An acidic helix lying beside an exposed strand edge poses a mixed chemical problem: a binder has to accommodate carboxylates, satisfy backbone hydrogen bonds and cover the hydrophobic side chains in between. That was the task for a nanobody against UNCMA_09870, an uncharacterized protein from Methanocella arvoryzae. All structures and binding effects here were computed, not measured.

Target sequence: MKEEEIIDAVYQAVVDHIYSVVPAKRIADLDISIGIEGRDLTIDITLVTDRTQEIDQKTIEEAIKVATEKADELMAKND

Starting nanobody: EVQLVESGGGVVQPGGSLRLSCAASGFTISTHSMYWYRQAAGIERELIAAILRYGTRPYVDSVKGRFTISRDNSENTMYLQMNSLRAEDTGLYYCATPNREAKSSAEPYWGQGTLVTVSS

Predicted complex (target, then binder):
Amino acid sequence: MKEEEIIDAVYQAVVDHIYSVVPAKRIADLDISIGIEGRDLTIDITLVTDRTQEIDQKTIEEAIKVATEKADELMAKND
Amino acid sequence: EVQLVESGGGVVQPGGSLRLSCAASGFTISTHSMYWYRQAAGIERELIAAILRYGTRPYVDSVKGRFTISRDNSENTMYLQMNSLRAEDTGLYYCATPNREAKSSAEPYWGQGTLVTVSS
């Protein structure tokens, strides 16, 4: 699987997770940056809602875990 | 019984390096995702890096290029190599692994933490 396809899958997994927890109209800012270099994956998510910063940070952490586990499985198929 | 023990923390100047260790017992790290978290004073723990079951290594942007996660399967130990340390890296560093025998509200397994202080 190409890096671009893995990046797209990670991006979609992040978006899907966040929207499963937060309705879009309650999101003030959502910014997702993803990079891949070999086995190294960089993810940066900004999420601002009308909830507390603590709750938003937990949502970000879960999105990262879900998306990176998916990326890990996809990369294993290339091996 | 699952147990995680962090070590390697200390006091270091900005720009310095430290290597943290997470010794695991009660399970085999080569078949489990392993995570590093950091907790600064007054803030919740934040995920900063992981090494996943099949070898993918996610990093948050703030540590990218400075921190390197690795594991030694023969020693059942995960490492975090921290280079170019900054004052904002000060905090308590924890390793964690998901609780695969999850109950209805399962928490990860956590170590006790090792303190890193970056002082000018």

Numbering runs sequentially along each chain, without an antibody scheme. At the start, the binder's CDR2 paired with the target's strand edge through R57 and Y59, while its residues 52 to 56 gathered around target D72 on the helix.

Trial 1 changed L to R at position 52, where the leucine lay against target T68, E69 and D72. Predicted affinity decreased sharply, and the complex could not be modelled reliably. Despite the nearby acids, a long, charged side chain probably did not fit.

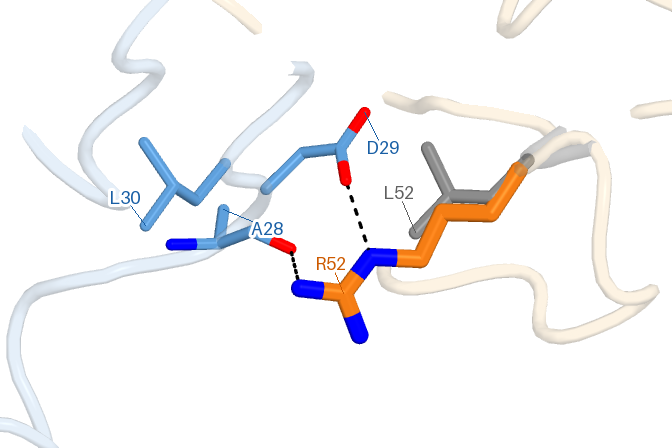
L to R at position 52 (old side chain gray, new orange), with target A28, D29 and L30 in blue and the old binder overlaid on the new pose. Only one of the repeated predictions is pictured each time, with dashes for its possible hydrogen bonds; the discussion ignores those that don't recur across predictions.

Trial 2 combined L to Y at position 52 with R to T at position 57. L52 rested on the helix, while R57 paired its backbone with target R39 and L41 and formed a salt bridge to D40. The variant ranked far lower. With no dependable pose, the two effects could not be separated.

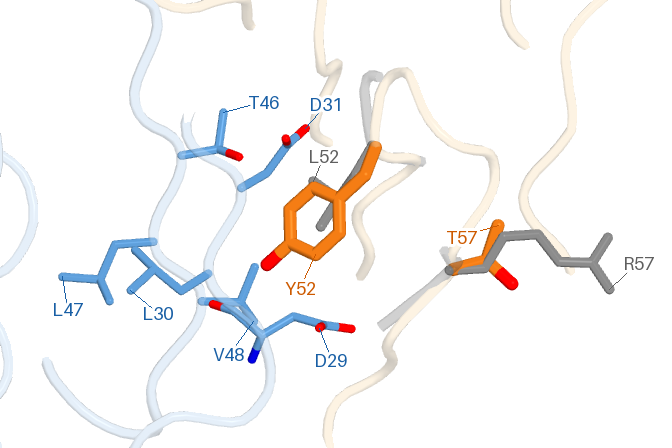
L to Y at position 52 and R to T at position 57, overlaid near target D29 to D31 and T46 to V48.

Trial 3 changed P to N at position 108, a CDR3 residue without any lasting target contact. It ranked higher and became the current lead. N108 only grazed target K65, and binder Y35 lost its hydrogen bond to target E69, so the contacts did not explain the gain.

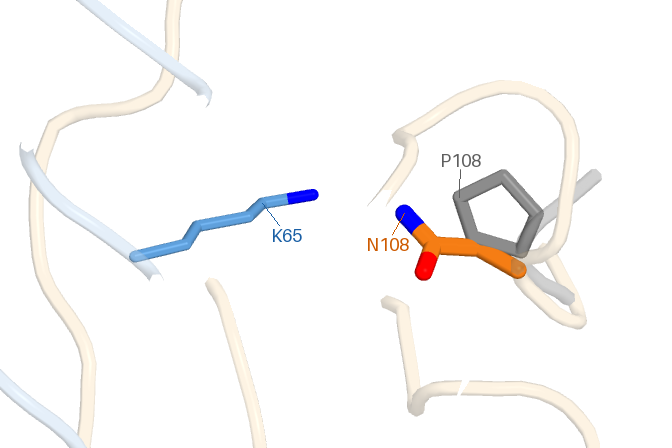
P to N at position 108, with target K65.

Trial 4 changed Y to G at position 54, whose ring covered target D72, E73 and A76 while its backbone bonded to R39 and D72. The result was a large predicted loss. Glycine kept the backbone bonds but lost the packing, and binder S33, L52 and R53 each gave up a helix contact. New polar contacts elsewhere apparently could not compensate.

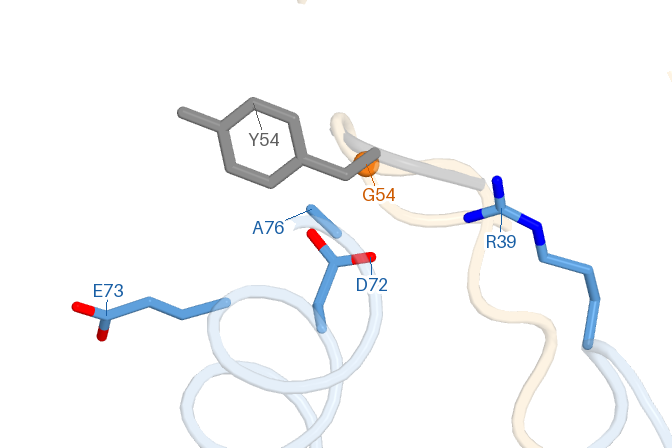
Y to G at position 54, with target R39, D72, E73 and A76.

Trial 5 paired Y to V at position 35, a CDR1 residue lying against target K65, with L to Y at position 52, also on the helix. It was far inferior by the score. No trustworthy pose emerged, and either edit could have been responsible.

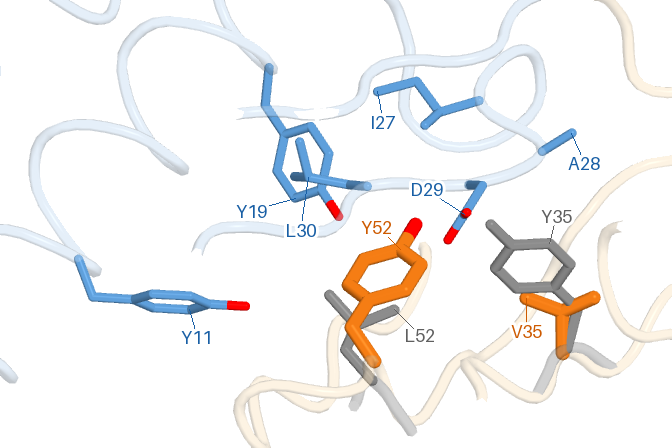
Y to V at position 35 and L to Y at position 52, overlaid near target Y11, Y19 and I27 to L30.

Trial 6 changed Y to E at position 35 and Y to I at position 54, replacing the rings on target K65 and on D72, E73 and A76. This was predicted to weaken binding greatly. The binder's placement became uncertain, perhaps because it had shed aromatic packing and brought another acid to an acidic surface.

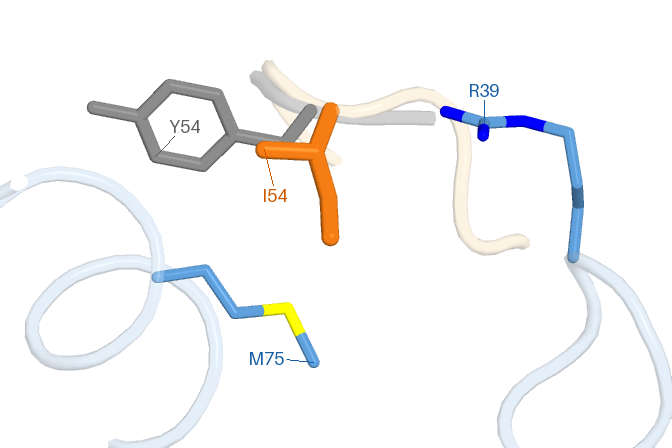
Y to I at position 54, overlaid near target R39 and M75.

Trial 7 changed R to S at position 53 and T to R at position 56. In the current lead, R53 formed a salt bridge with target E69, while T56 nestled among target L41, D72 and M75 and hydrogen-bonded to D72. The pair ranked far lower and gave no reliable pose. Arginine may have overfilled the threonine's niche, though losing the bridge could also have mattered.

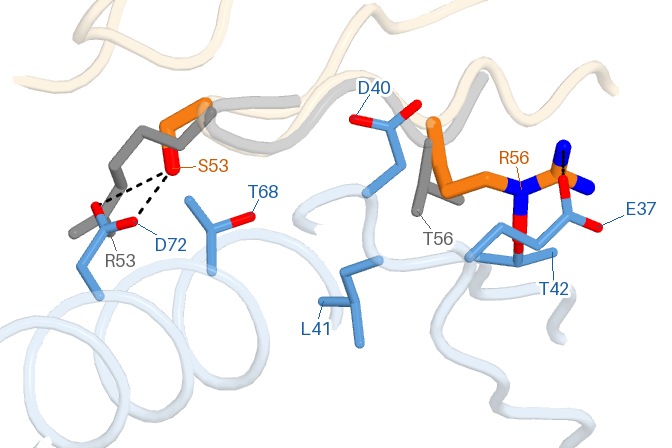
R to S at position 53 and T to R at position 56, overlaid near target D40, L41, T68 and D72.

Trial 8 changed K to R at position 103 in CDR3, which had no persistent target partner. The ranking stayed about level, and the edit was not kept. Arginine found no steady partner either, and only contacts elsewhere shifted.

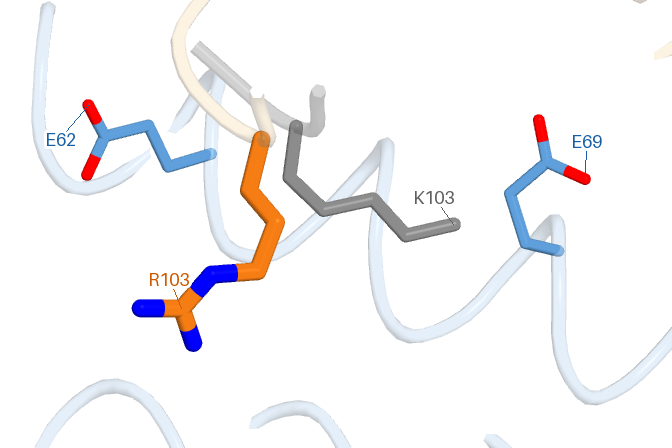
K to R at position 103, with target E62 and E69.

Trial 9 changed K to Y at position 103 and S to N at position 105. The lysine was unengaged, and the serine only brushed target E62 and K65. Predicted affinity increased, and both edits joined the current lead. N105 lay against those two residues and hydrogen-bonded to both, while binder N108 gained a bond to target K65 and binder K64 a salt bridge to target E37. Y103 made no steady contact, which suggested a role for the asparagine's longer polar reach, although neither edit was tested alone.

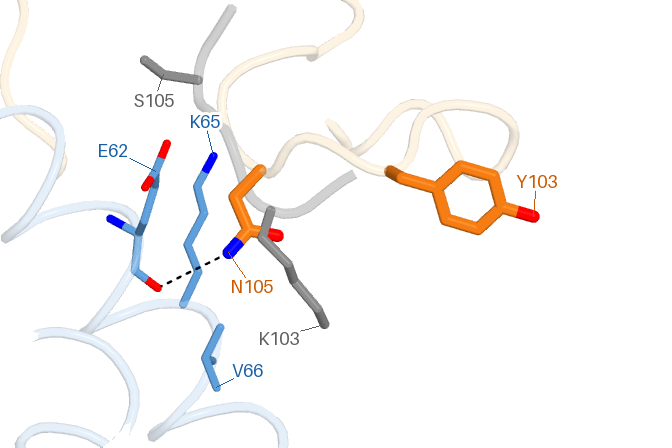
K to Y at position 103 and S to N at position 105, overlaid near target E62, K65 and V66.

Trial 10 tested L to Y at position 52 by itself, at the contact with target T68, E69 and D72. It brought a large predicted loss and no credible pose. This edit alone could therefore have accounted for trials 2 and 5.

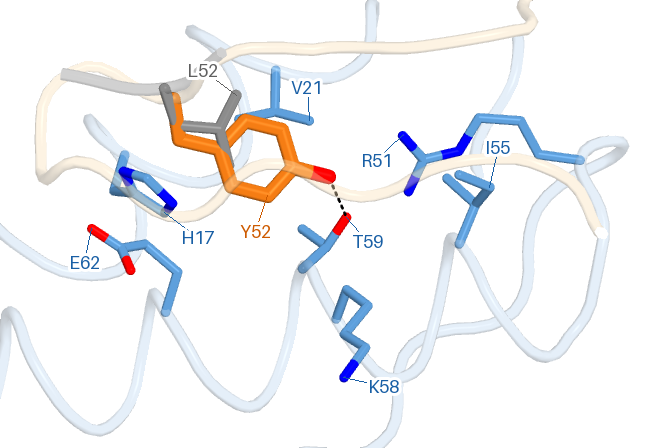
L to Y at position 52, overlaid near target H17, V21, I55, K58 and E62.

Trial 11 combined Y to G at position 54 with R to T at position 57, removing the ring on the helix and the salt bridge to target D40. It ranked far below the current lead. Both positions kept their backbone bonds, and T57 hydrogen-bonded to target D40 and the R39 backbone. Helix contacts thinned much as in trial 4, so the threonine's own cost remained unclear.

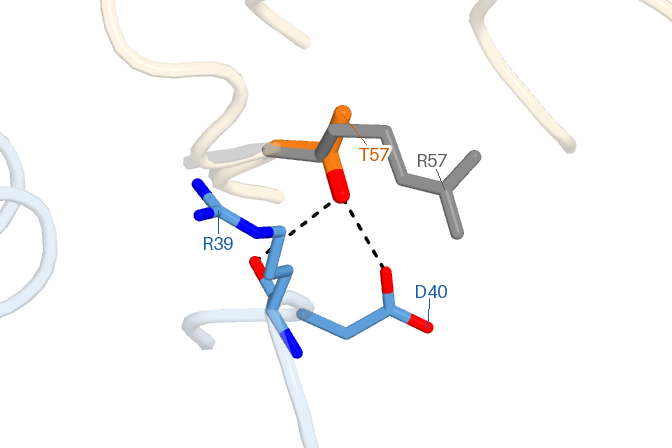
R to T at position 57, with target R39 and D40.

Trial 12 changed H to N at position 32, which had no steady contact, and L to F at position 52, on target T68, E69 and D72. Predicted affinity hardly moved, and the current lead stayed. F52 kept all three contacts and added target K65, while binder L47 replaced Y37 against target E61. A ring evidently could fit, suggesting that tyrosine's extra hydroxyl had been the difficulty.

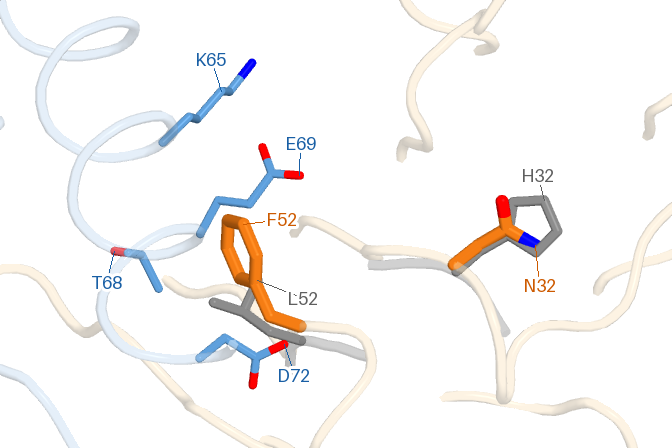
H to N at position 32 and L to F at position 52, with target K65, T68, E69 and D72.

Trial 13 paired Y to G at position 54 with P to L at position 58. The tyrosine covered target D72, E73 and A76, and the proline touched target L41 and T68. This variant was superior by the score and became the current lead. G54 retained its backbone bonds, and L58 reached target L41, I43 and I64, although binder Y59 lost its backbone bond to I43. Since the glycine alone had fared badly, burying leucine between strand and helix plausibly outweighed the missing ring, but leucine was never tried separately.

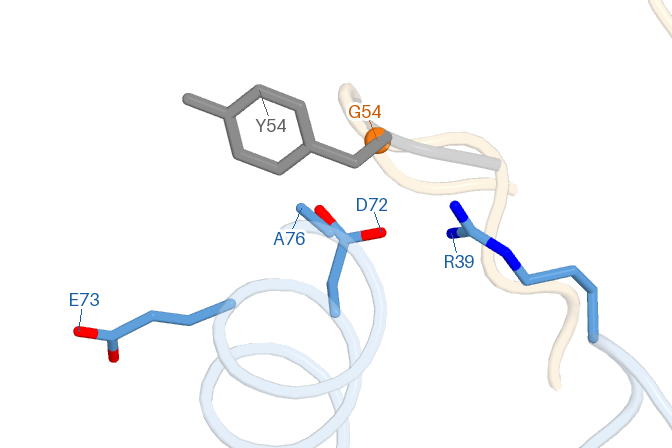
Y to G at position 54, with target R39, D72, E73 and A76.

Trial 14 changed N to Y at position 105, which by then only skimmed target E61 and K65. It ranked about the same and was set aside. Y105 touched target V66 and made a backbone bond to K65, contacts that seemingly added little.

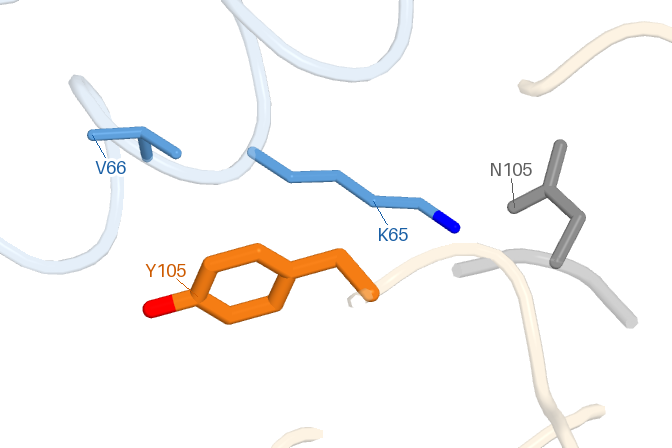
N to Y at position 105, overlaid near target K65 and V66.

Trial 15 changed L to M at position 58, seated on target L41, I43 and I64, and Y to W at position 103, which lightly touched target K65 and E69. There was no clear predicted gain or loss, and neither edit was kept. M58 exchanged target I43 for T68, and W103 settled against target K65, V66 and E69. Binder S33 and L52 lost their E69 contacts, possibly offsetting the new packing.

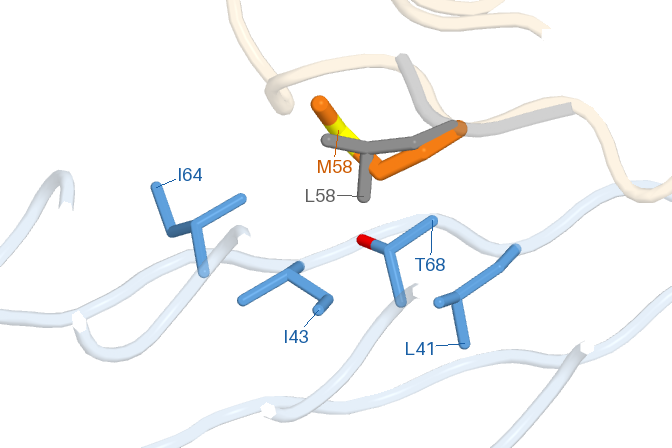
L to M at position 58, with target L41, I43, I64 and T68.

Trial 16 changed L to Q at position 52, still against target T68, E69 and D72. It was roughly equal by the score, so leucine stayed. Q52 held target T68 and D72 but released E69. Polarity was thus tolerated, making excessive reach a likelier explanation for arginine and tyrosine.

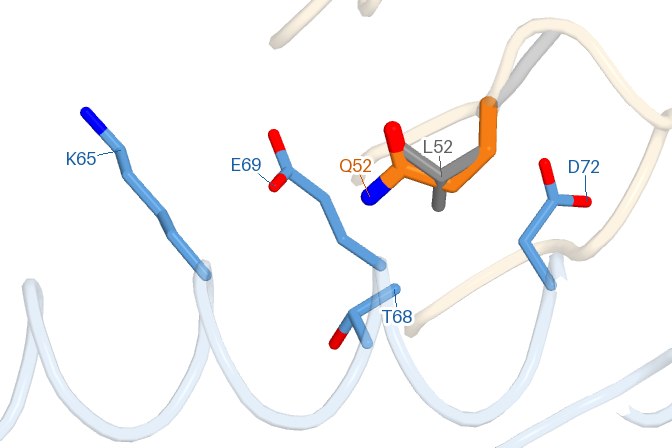
L to Q at position 52, with target K65, T68, E69 and D72.

The best design overall came from trial 13 and ranked far above the start, with a confidently predicted interface. It carried Y to G at position 54, P to L at position 58, K to Y at position 103, S to N at position 105 and P to N at position 108.

Final sequence: EVQLVESGGGVVQPGGSLRLSCAASGFTISTHSMYWYRQAAGIERELIAAILRGGTRLYVDSVKGRFTISRDNSENTMYLQMNSLRAEDTGLYYCATPNREAYSNAENYWGQGTLVTVSS

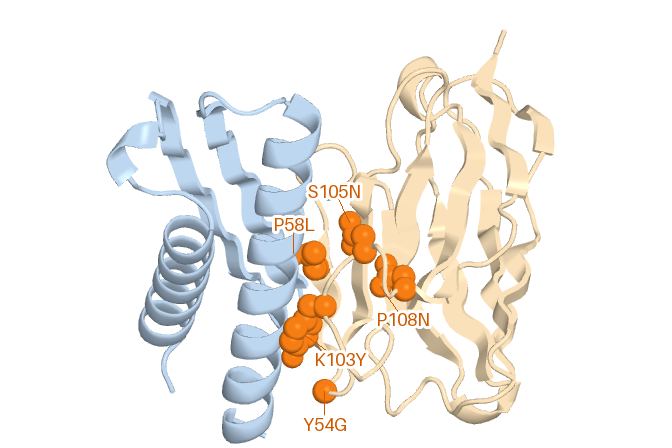
The final complex, with the target pale blue, the binder pale orange and side chains that differ from the start as orange spheres.

The predictions favored an interface carried by CDR2. Binder R57 and Y59 paired with the target's strand edge, R57 bridged to target D40, and binder G54, G55 and T56 hydrogen-bonded to target D72. Binder S33, Y35, Y37 and L47 added support along the helix. The preferred designs had leucine or methionine at position 58 for the hydrophobic patch, and leucine, phenylalanine or glutamine at position 52. In CDR3, asparagine ranked above proline at 108, while 103 and 105 accepted several side chains. The predictions argued against arginine or tyrosine at 52, and against glycine at 54 while 58 remained proline. Replacing binder Y35, R53, T56 or R57 also looked risky, though that evidence came only from paired edits.